# Shaping a nanobody against an SMI1/KNR4 family protein

The target is an SMI1/KNR4 family protein from Pasteurellaceae. The nanobody's modelled site on it spans part of a helix, several strand segments and nearby loops.

Target sequence: MKQFVEEMIQLGAIIKPAKEDEIVQVENTLGFSFSSEYKDYLLHFGVISYDAVEVYGLGVPESSYLNILNFIASRKEEGISLPLNSIPLSEIGDGQYYLYNNESKKILIWSSATETILEEKQISLEAFLKALFS

Starting nanobody: QVQLVESGGGLVQAGGSLRLSCVVSGSIPDIDIMGWYRQAPGKQRELVAAILGDGTTLYVDSVKGRFTISKDNAKKTVYLQMNSLKPEDTADYFCNLASMDYGPISVWGQGTQVTVSS

Co-folded model of the target and the binder:
């Protein structure tokens, strides 16, 4: 993922890599350890913004709408729970989101309006992110 | 409100040096990326060099070993030391800073022209 970060910065992407101790604290709060590929994303990118597309993560304040804990808490206040072991990645629109499932390591398309998984994709996180910004 | 003011551009002979300065004024909570970009006539703006919040520096290959980005937090200033200048370095040079804390903020300066004569 290291070279991908450099390519994205060259394109004008904005990132904020997360620190290891923040990642560990969030793992404790969520009650599971992140997959190696999701942890790699957090350490190298943290969050991403490019060309009006945003990818959630860590490295930003907990009150930021880009912070995954904020996303989960805000949905819970609306009475909406993400699928088990799912981590928010990006908003598609119309209440739909890309999620990363930390256990299956799949990318999900999820509707918050119906609380259903619309699609599952077996793709690496890095390949997904490259396709998202292509 | 944040403003960026570039200075230090001008006309220089090939093989010469220039030092660009970018002074940041106003209040911005945290700066996550500071960088220099350039745009030659008829070309897209391209990254030249960036410095991240952790001090990591990045350079486009064409300037590696010749250009150095640095910052002075006390003066709120970002520098680009340009050595061994080539005619291909001729462009408008723009300072950029970005913050992500509460969504993307990206601020650009007005630019400073660098012309390298052969």
């Amino acid at each position: 993922m290291k070279q991908f970060v450099e390519e994205m910065i060259q394109l004008g992407a904005i990132i904020k890599p997360a620190k290891e101790d923040e990642i560990v604290q969030v793992e404790n709060t969520l009650g599971f350890s992140f997959s190696s590929e999701y942890k790699d994303y957090l350490l190298h990118f943290g969050v991403i913004s490019y060309d009006a597309v945003e990818v959630y993560g860590l490295g930003v304040p907990e009150s930021s709408y880009l912070n995954i804990l904020n996303f989960i808490a805000s949905r819970k206040e609306e009475g909406i729970s993400l699928p088990l072991n799912s981590i928010p990645l990006s908003e598609i629109g119309d209440g739909q989101y890309y999620l990363y499932n930390n256990e299956s390591k799949k990318i999900l398309i999820w509707s918050s309006a119906t609380e259903t998984i619309l699609e599952e994709k077996q793709i690496s996180l890095e390949a997904f992110l490259k396709a998202l910004f292509s | 409100q944040v403003q960026l003011v570039e200075s230090g551009g001008g006309l220089v002979q090939a093989g010469g040096s220039l030092r660009l300065s970018c002074v940041v004024s106003g209040s911005i909570p945290d700066i996550d990326i500071m960088g220099w970009y350039r745009q030659a006539p008829g070309k897209q703006r391209e990254l030249v060099a960036a410095i991240l919040g952790d001090g990591t520096t990045l350079y486009v290959d064409s300037v590696k070993g010749r250009f150095t980005i640095s910052k002075d937090n006390a003066k709120k200033t970002v520098y680009l030391q340009m050595n061994s200048l080539k005619p291909e370095d001729t462009a408008d040079y723009f300072c950029n800073l970005a913050s992500m804390d509460y969504g993307p903020i990206s601020v650009w300066g007005q630019g400073t022209q660098v012309t390298v004569s052969s």

Every effect on binding described here, like every structure, comes from computation rather than measurement. Each trial alters the best design so far, called the parent, and is compared with it. Substituted positions always belong to the nanobody, and the residues they touch belong to the target.

## Trial 1: D101G

Asp101 in CDR3 forms a salt bridge with target Lys16, rests against Pro61 and makes a backbone hydrogen bond to Ser64. With glycine there, the design ranks about the same, and the parent stays. Gly101 only grazes the target. Nanobody Met100 gains Lys16 and Val60 but loses Ile48, and nanobody Tyr102 loses Ser64, so gains and losses may cancel.

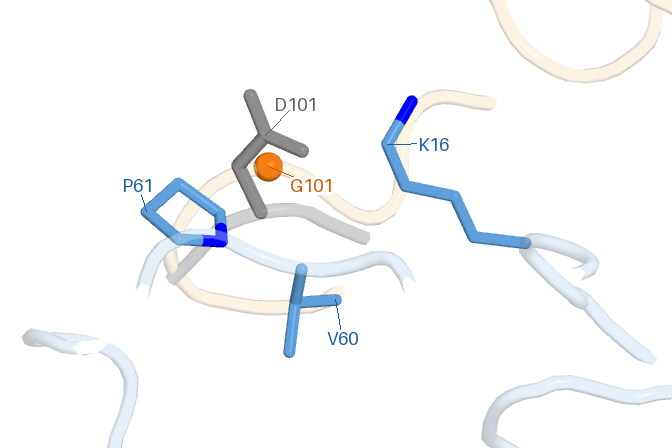
D101G near target Lys16, Val60 and Pro61, with the old side chain gray, the new residue orange and target residues blue. Here and below, any dashes link polar atoms that lie close in one sampled model; some don't hold up in repeat predictions, and the text doesn't count them.

## Trial 2: G103D

Gly103 in CDR3 lightly brushes target Tyr65 and Leu66. The aspartate variant ranks lower and is dropped. It has no reliable modelled pose, though a charged side chain may fit poorly beside these largely nonpolar residues.

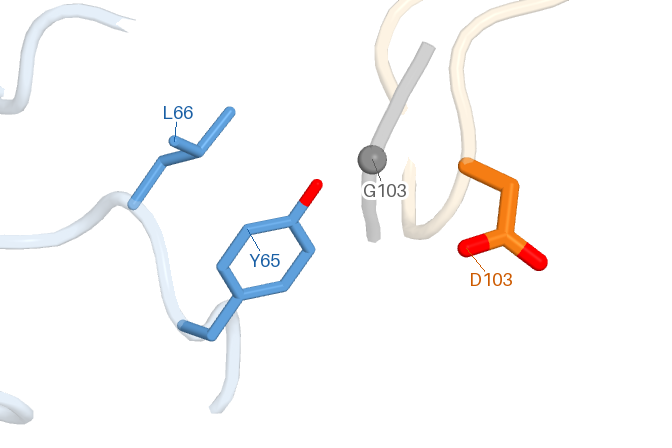
G103D beside target Tyr65 and Leu66.

## Trial 3: A98K

Ala98 in CDR3 sits against target Ile14. With lysine, the design is expected to be a stronger binder and becomes the parent. Lys98 keeps Ile14 and also reaches Gly12, probably because its long side chain covers surface that a methyl group cannot.

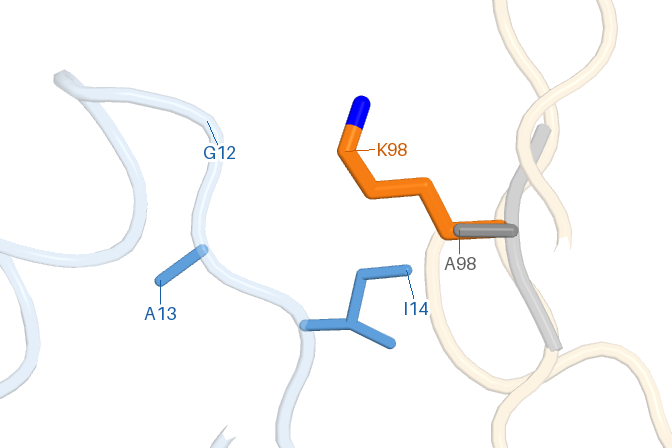
A98K with target Gly12, Ala13 and Ile14.

## Trial 4: D101T

Asp101, still engaging target Lys16, Pro61 and Ser64, now becomes threonine. The design ranks higher, and the substitution is carried forward. Thr101 retains only Pro61. Nanobody Met100 gains Lys16 and Val60, while nanobody Tyr102 loses Pro61, Ser64 and its hydrogen bond to Ser63. Glycine allows the same Met100 gains, so threonine's advantage may lie in also preserving the packing against target Pro61 and Ile48.

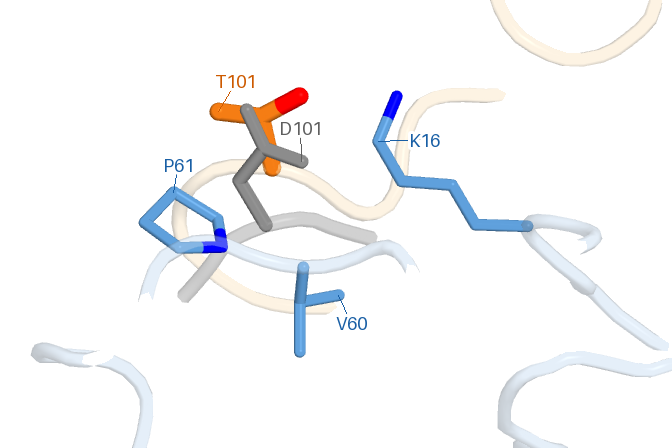
D101T with target Lys16, Val60 and Pro61.

## Trial 5: K98L

In this parent, Lys98 lies along target Gly12, Ala13 and Ile14. Leucine ranks far lower and is rejected. It touches only Ile14, suggesting that reach matters more here than added hydrophobicity.

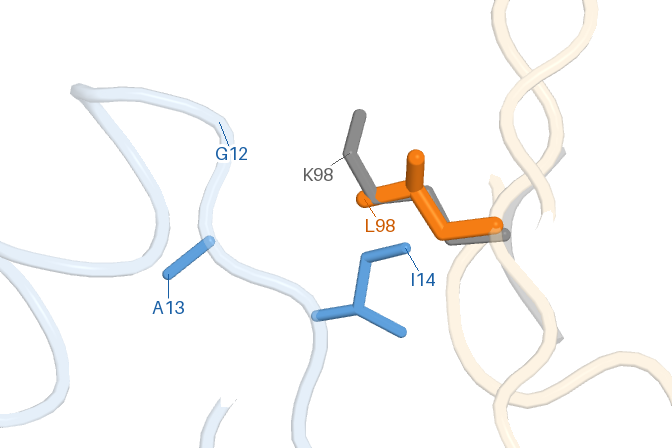
K98L beside target Gly12, Ala13 and Ile14.

## Trial 6: I33L

Ile33 in CDR1 makes glancing contact with target Ile9, Ala13 and Ile15. The leucine variant is expected to be a much weaker binder, so isoleucine stays. Leu33 does settle against Ile9, and the contacts do not explain the loss.

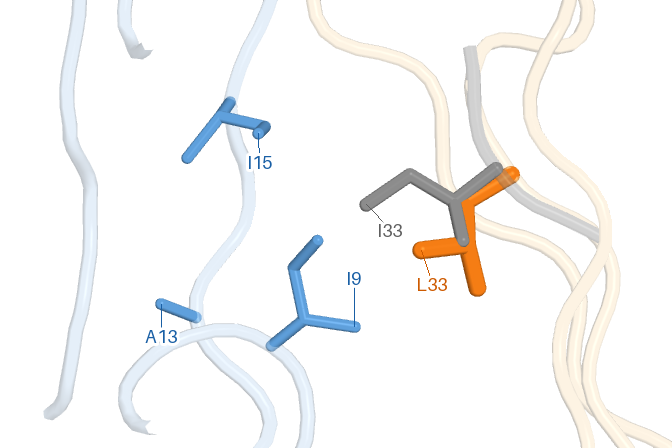
I33L among target Ile9, Ala13 and Ile15.

## Trial 7: K98Y

Tyrosine replaces Lys98 over target Gly12, Ala13 and Ile14. This design ranks far below the parent and is discarded. Its placement is uncertain, but a rigid ring may be unable to follow the surface as flexible lysine does.

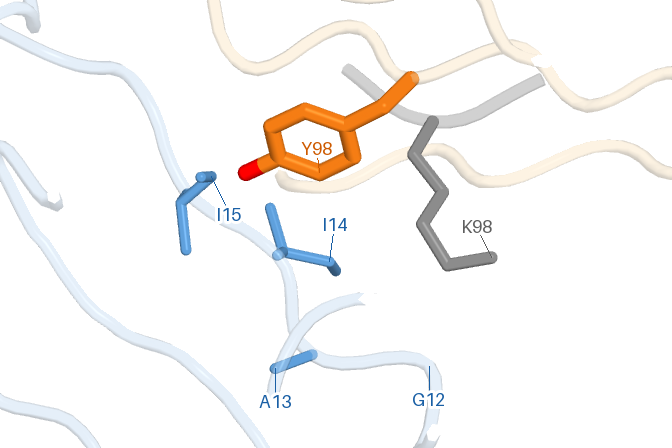
K98Y with target Gly12 through Ile15.

## Trial 8: D30S

Asp30 in CDR1 forms a salt bridge with target Lys16 in the parent. Serine ranks much lower and is not kept. No dependable pose emerges, although losing the negative charge near Lys16 is a plausible cause.

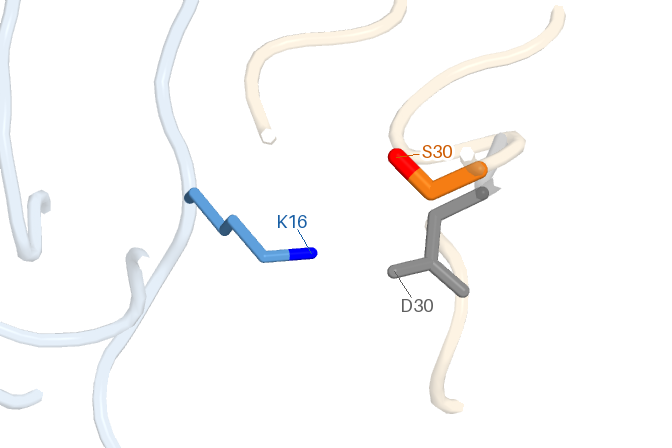
D30S near target Lys16, with the variant superimposed on the parent's pose.

## Trial 9: S99D

Ser99 in CDR3 only skims target Ile14. With aspartate, the nanobody is expected to be a far weaker binder, and the parent stands. The variant cannot be placed reliably, leaving the reason unclear.

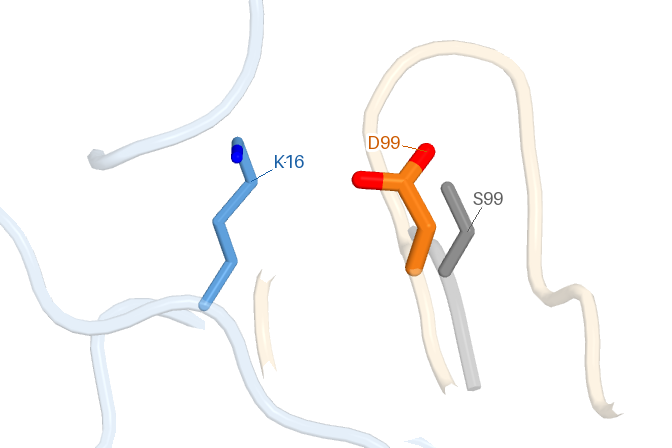
S99D shown with target Lys16.

## Trial 10: D32V

Asp32 in CDR1 lies against target Lys16 and forms a salt bridge with it. Valine ranks far lower, so aspartate remains. Val32 still touches Lys16 but cannot pair with its charge, which may contribute to the loss. Nanobody Ile33 also gains Ile9, while nanobody Met100 loses Ile48.

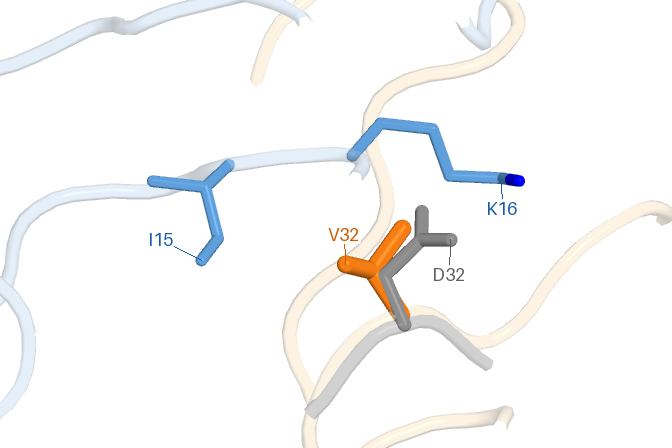
D32V beside target Ile15 and Lys16.

## Trial 11: L52I

Leu52 in CDR2 is in marginal contact with target Ile9 and Ile15. Its isomer isoleucine ranks lower and is set aside. Ile52 sits more snugly against Ile9, so the contacts offer no clear explanation.

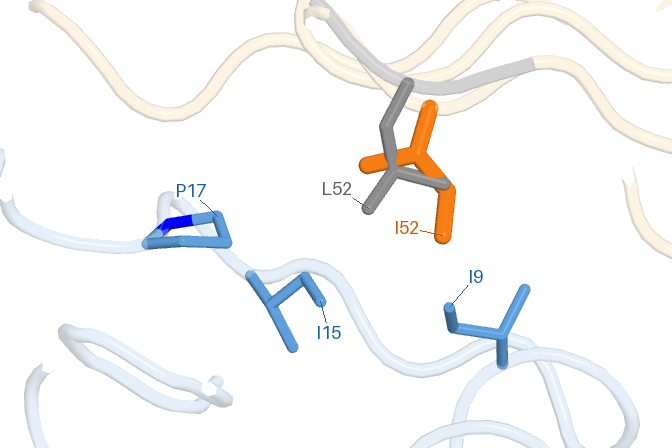
L52I near target Ile9, Ile15 and Pro17.

## Trial 12: T101Q

Thr101 rests on target Pro61. The glutamine variant is expected to be a weaker binder, and threonine stays. Gln101 scarcely meets the proline, suggesting that compact, branched threonine fits the ring better than a longer, flexible side chain.

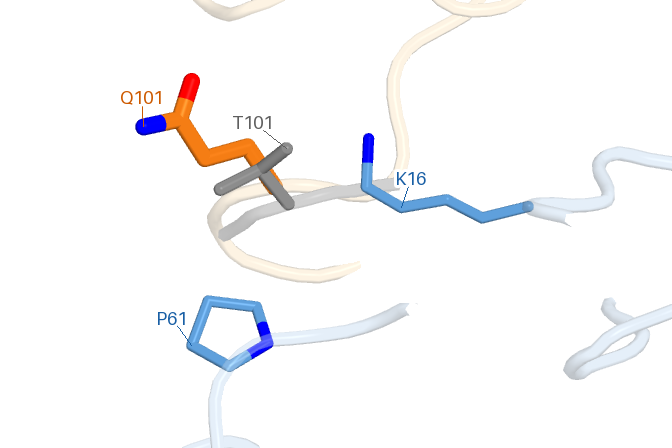
T101Q with target Lys16 and Pro61.

## Trial 13: K98E

This substitution reverses the charge of Lys98, which covers target Gly12, Ala13 and Ile14. The design ranks far lower and is dropped. Glu98 keeps only Ile14, while nanobody Ile33 gains Ile9. Neutral leucine loses the same contacts, so charge reversal need not be the whole cause.

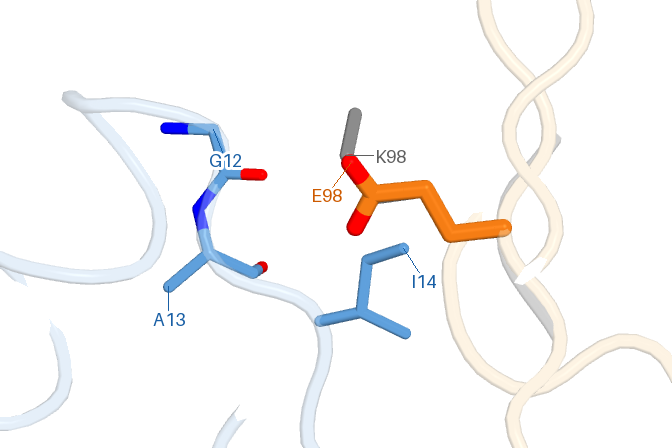
K98E beside target Gly12, Ala13 and Ile14.

## Trial 14: D32E and I105L

Asp32 pairs with target Lys16, while Ile105 in CDR3 grazes Ile14. Changing both ranks far lower, and neither substitution is kept. Glu32 preserves the packing and salt bridge, and Leu105 still grazes Ile14. Nanobody Met100 loses Ile48 and Val60, and nanobody Ile33 gains Ile9. Keeping the charge pair appears insufficient, but either substitution could be responsible.

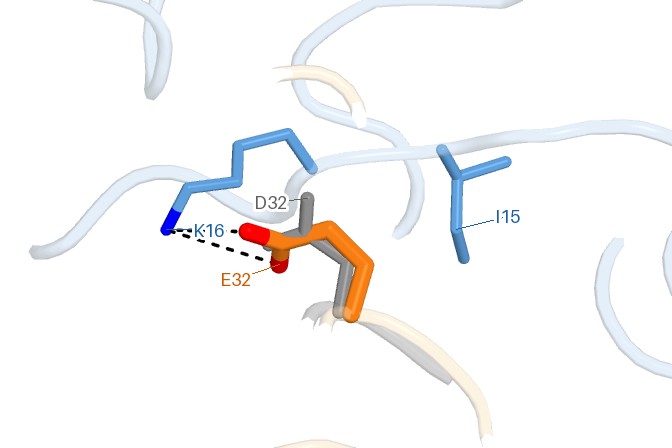
D32E with target Ile15 and Lys16.

## Trial 15: K98L and M100W

Lys98 spans target Gly12 to Ile14, and Met100 in CDR3 nestles among Ile14, Lys16, Val47, Ile48, Ser49, Val60 and Leu66. The double variant is expected to be a much weaker binder and is rejected. It has no trustworthy pose. Tryptophan may overfill the pocket, but K98L alone already ranks far lower, so the effect of M100W is unknown.

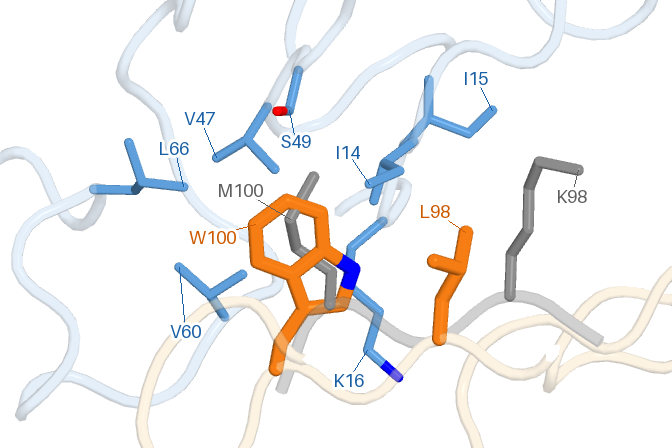
K98L and M100W with target Ile14, Ile15, Lys16, Val47, Ser49, Val60 and Leu66.

## Trial 16: D32W and K98F

Aromatic residues replace both Asp32, the partner of target Lys16, and Lys98, which lies over Gly12 to Ile14. The design ranks far lower, leaving the parent in place. Its pose is unresolved. Lost charges or added bulk could matter, and the substitutions' effects cannot be separated.

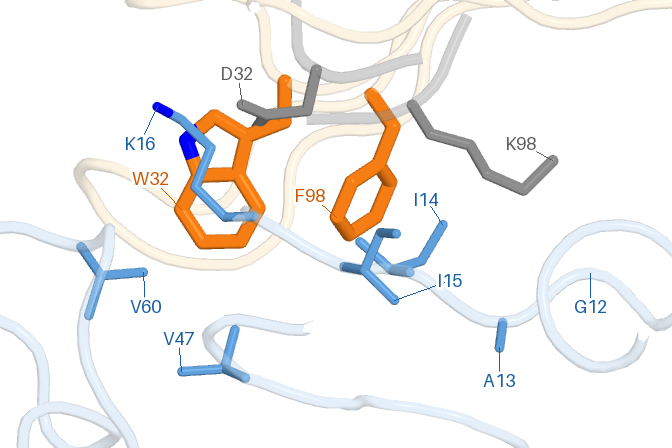
D32W and K98F with target Gly12 through Lys16, Val47 and Val60.

## Trial 17: T56S and S106E

Neither Thr56 in CDR2 nor Ser106 in CDR3 touches the target consistently. With both substitutions, the design ranks higher and becomes the parent. Ser56 and Glu106 also lack lasting contacts, so the gain is unexplained and cannot be assigned to either alone.

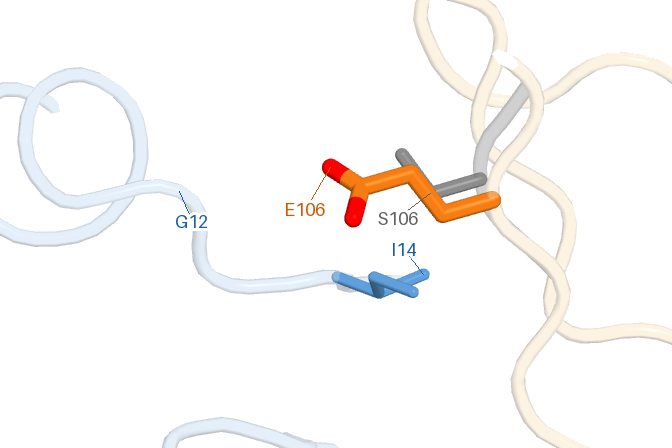
S106E shown with target Gly12 and Ile14.

## What the target wants from a binder

The best design carries T56S, A98K, D101T and S106E. It ranks far higher than the starting nanobody, and its interface is predicted with confidence.

Final nanobody: QVQLVESGGGLVQAGGSLRLSCVVSGSIPDIDIMGWYRQAPGKQRELVAAILGDGSTLYVDSVKGRFTISKDNAKKTVYLQMNSLKPEDTADYFCNLKSMTYGPIEVWGQGTQVTVSS

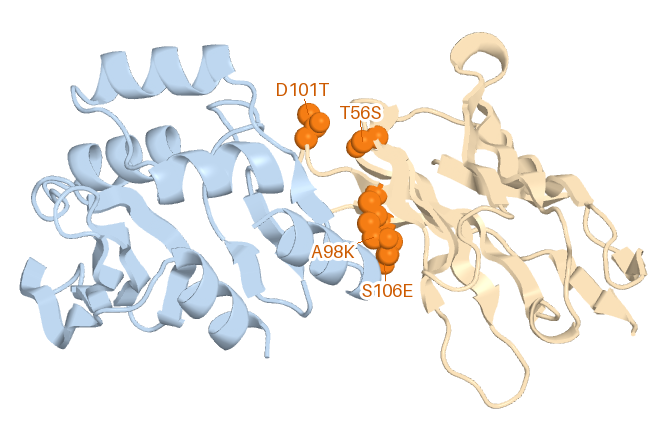
The final complex, with the target pale blue, the nanobody pale orange and side chains that differ from the start as orange spheres.

The modelled interface centers on nanobody Met100, whose flexible, nonpolar side chain occupies a largely hydrophobic pocket including target Ile14, Val47, Val60 and Leu66. Beside it, the predictions favor a long lysine at position 98, reaching target Gly12, and a compact threonine at 101, against target Pro61. They also favor aspartate at 32, facing target Lys16, and at 30, although that residue's salt bridge does not appear in the final model. Nanobody Leu47, Leu52 and Leu58 supply nonpolar packing along the target helix at Glu6, Ile9 and Gln10, while nanobody Pro104 meets target Ser49.

The predictions disfavor adding aspartate at nanobody positions 99 or 103, removing the CDR1 negative charges, and replacing Lys98 with leucine, tyrosine or glutamate. They also favor leaving nanobody Ile33 and Leu52 alone, since even their isomers rank lower despite closer contact with target Ile9.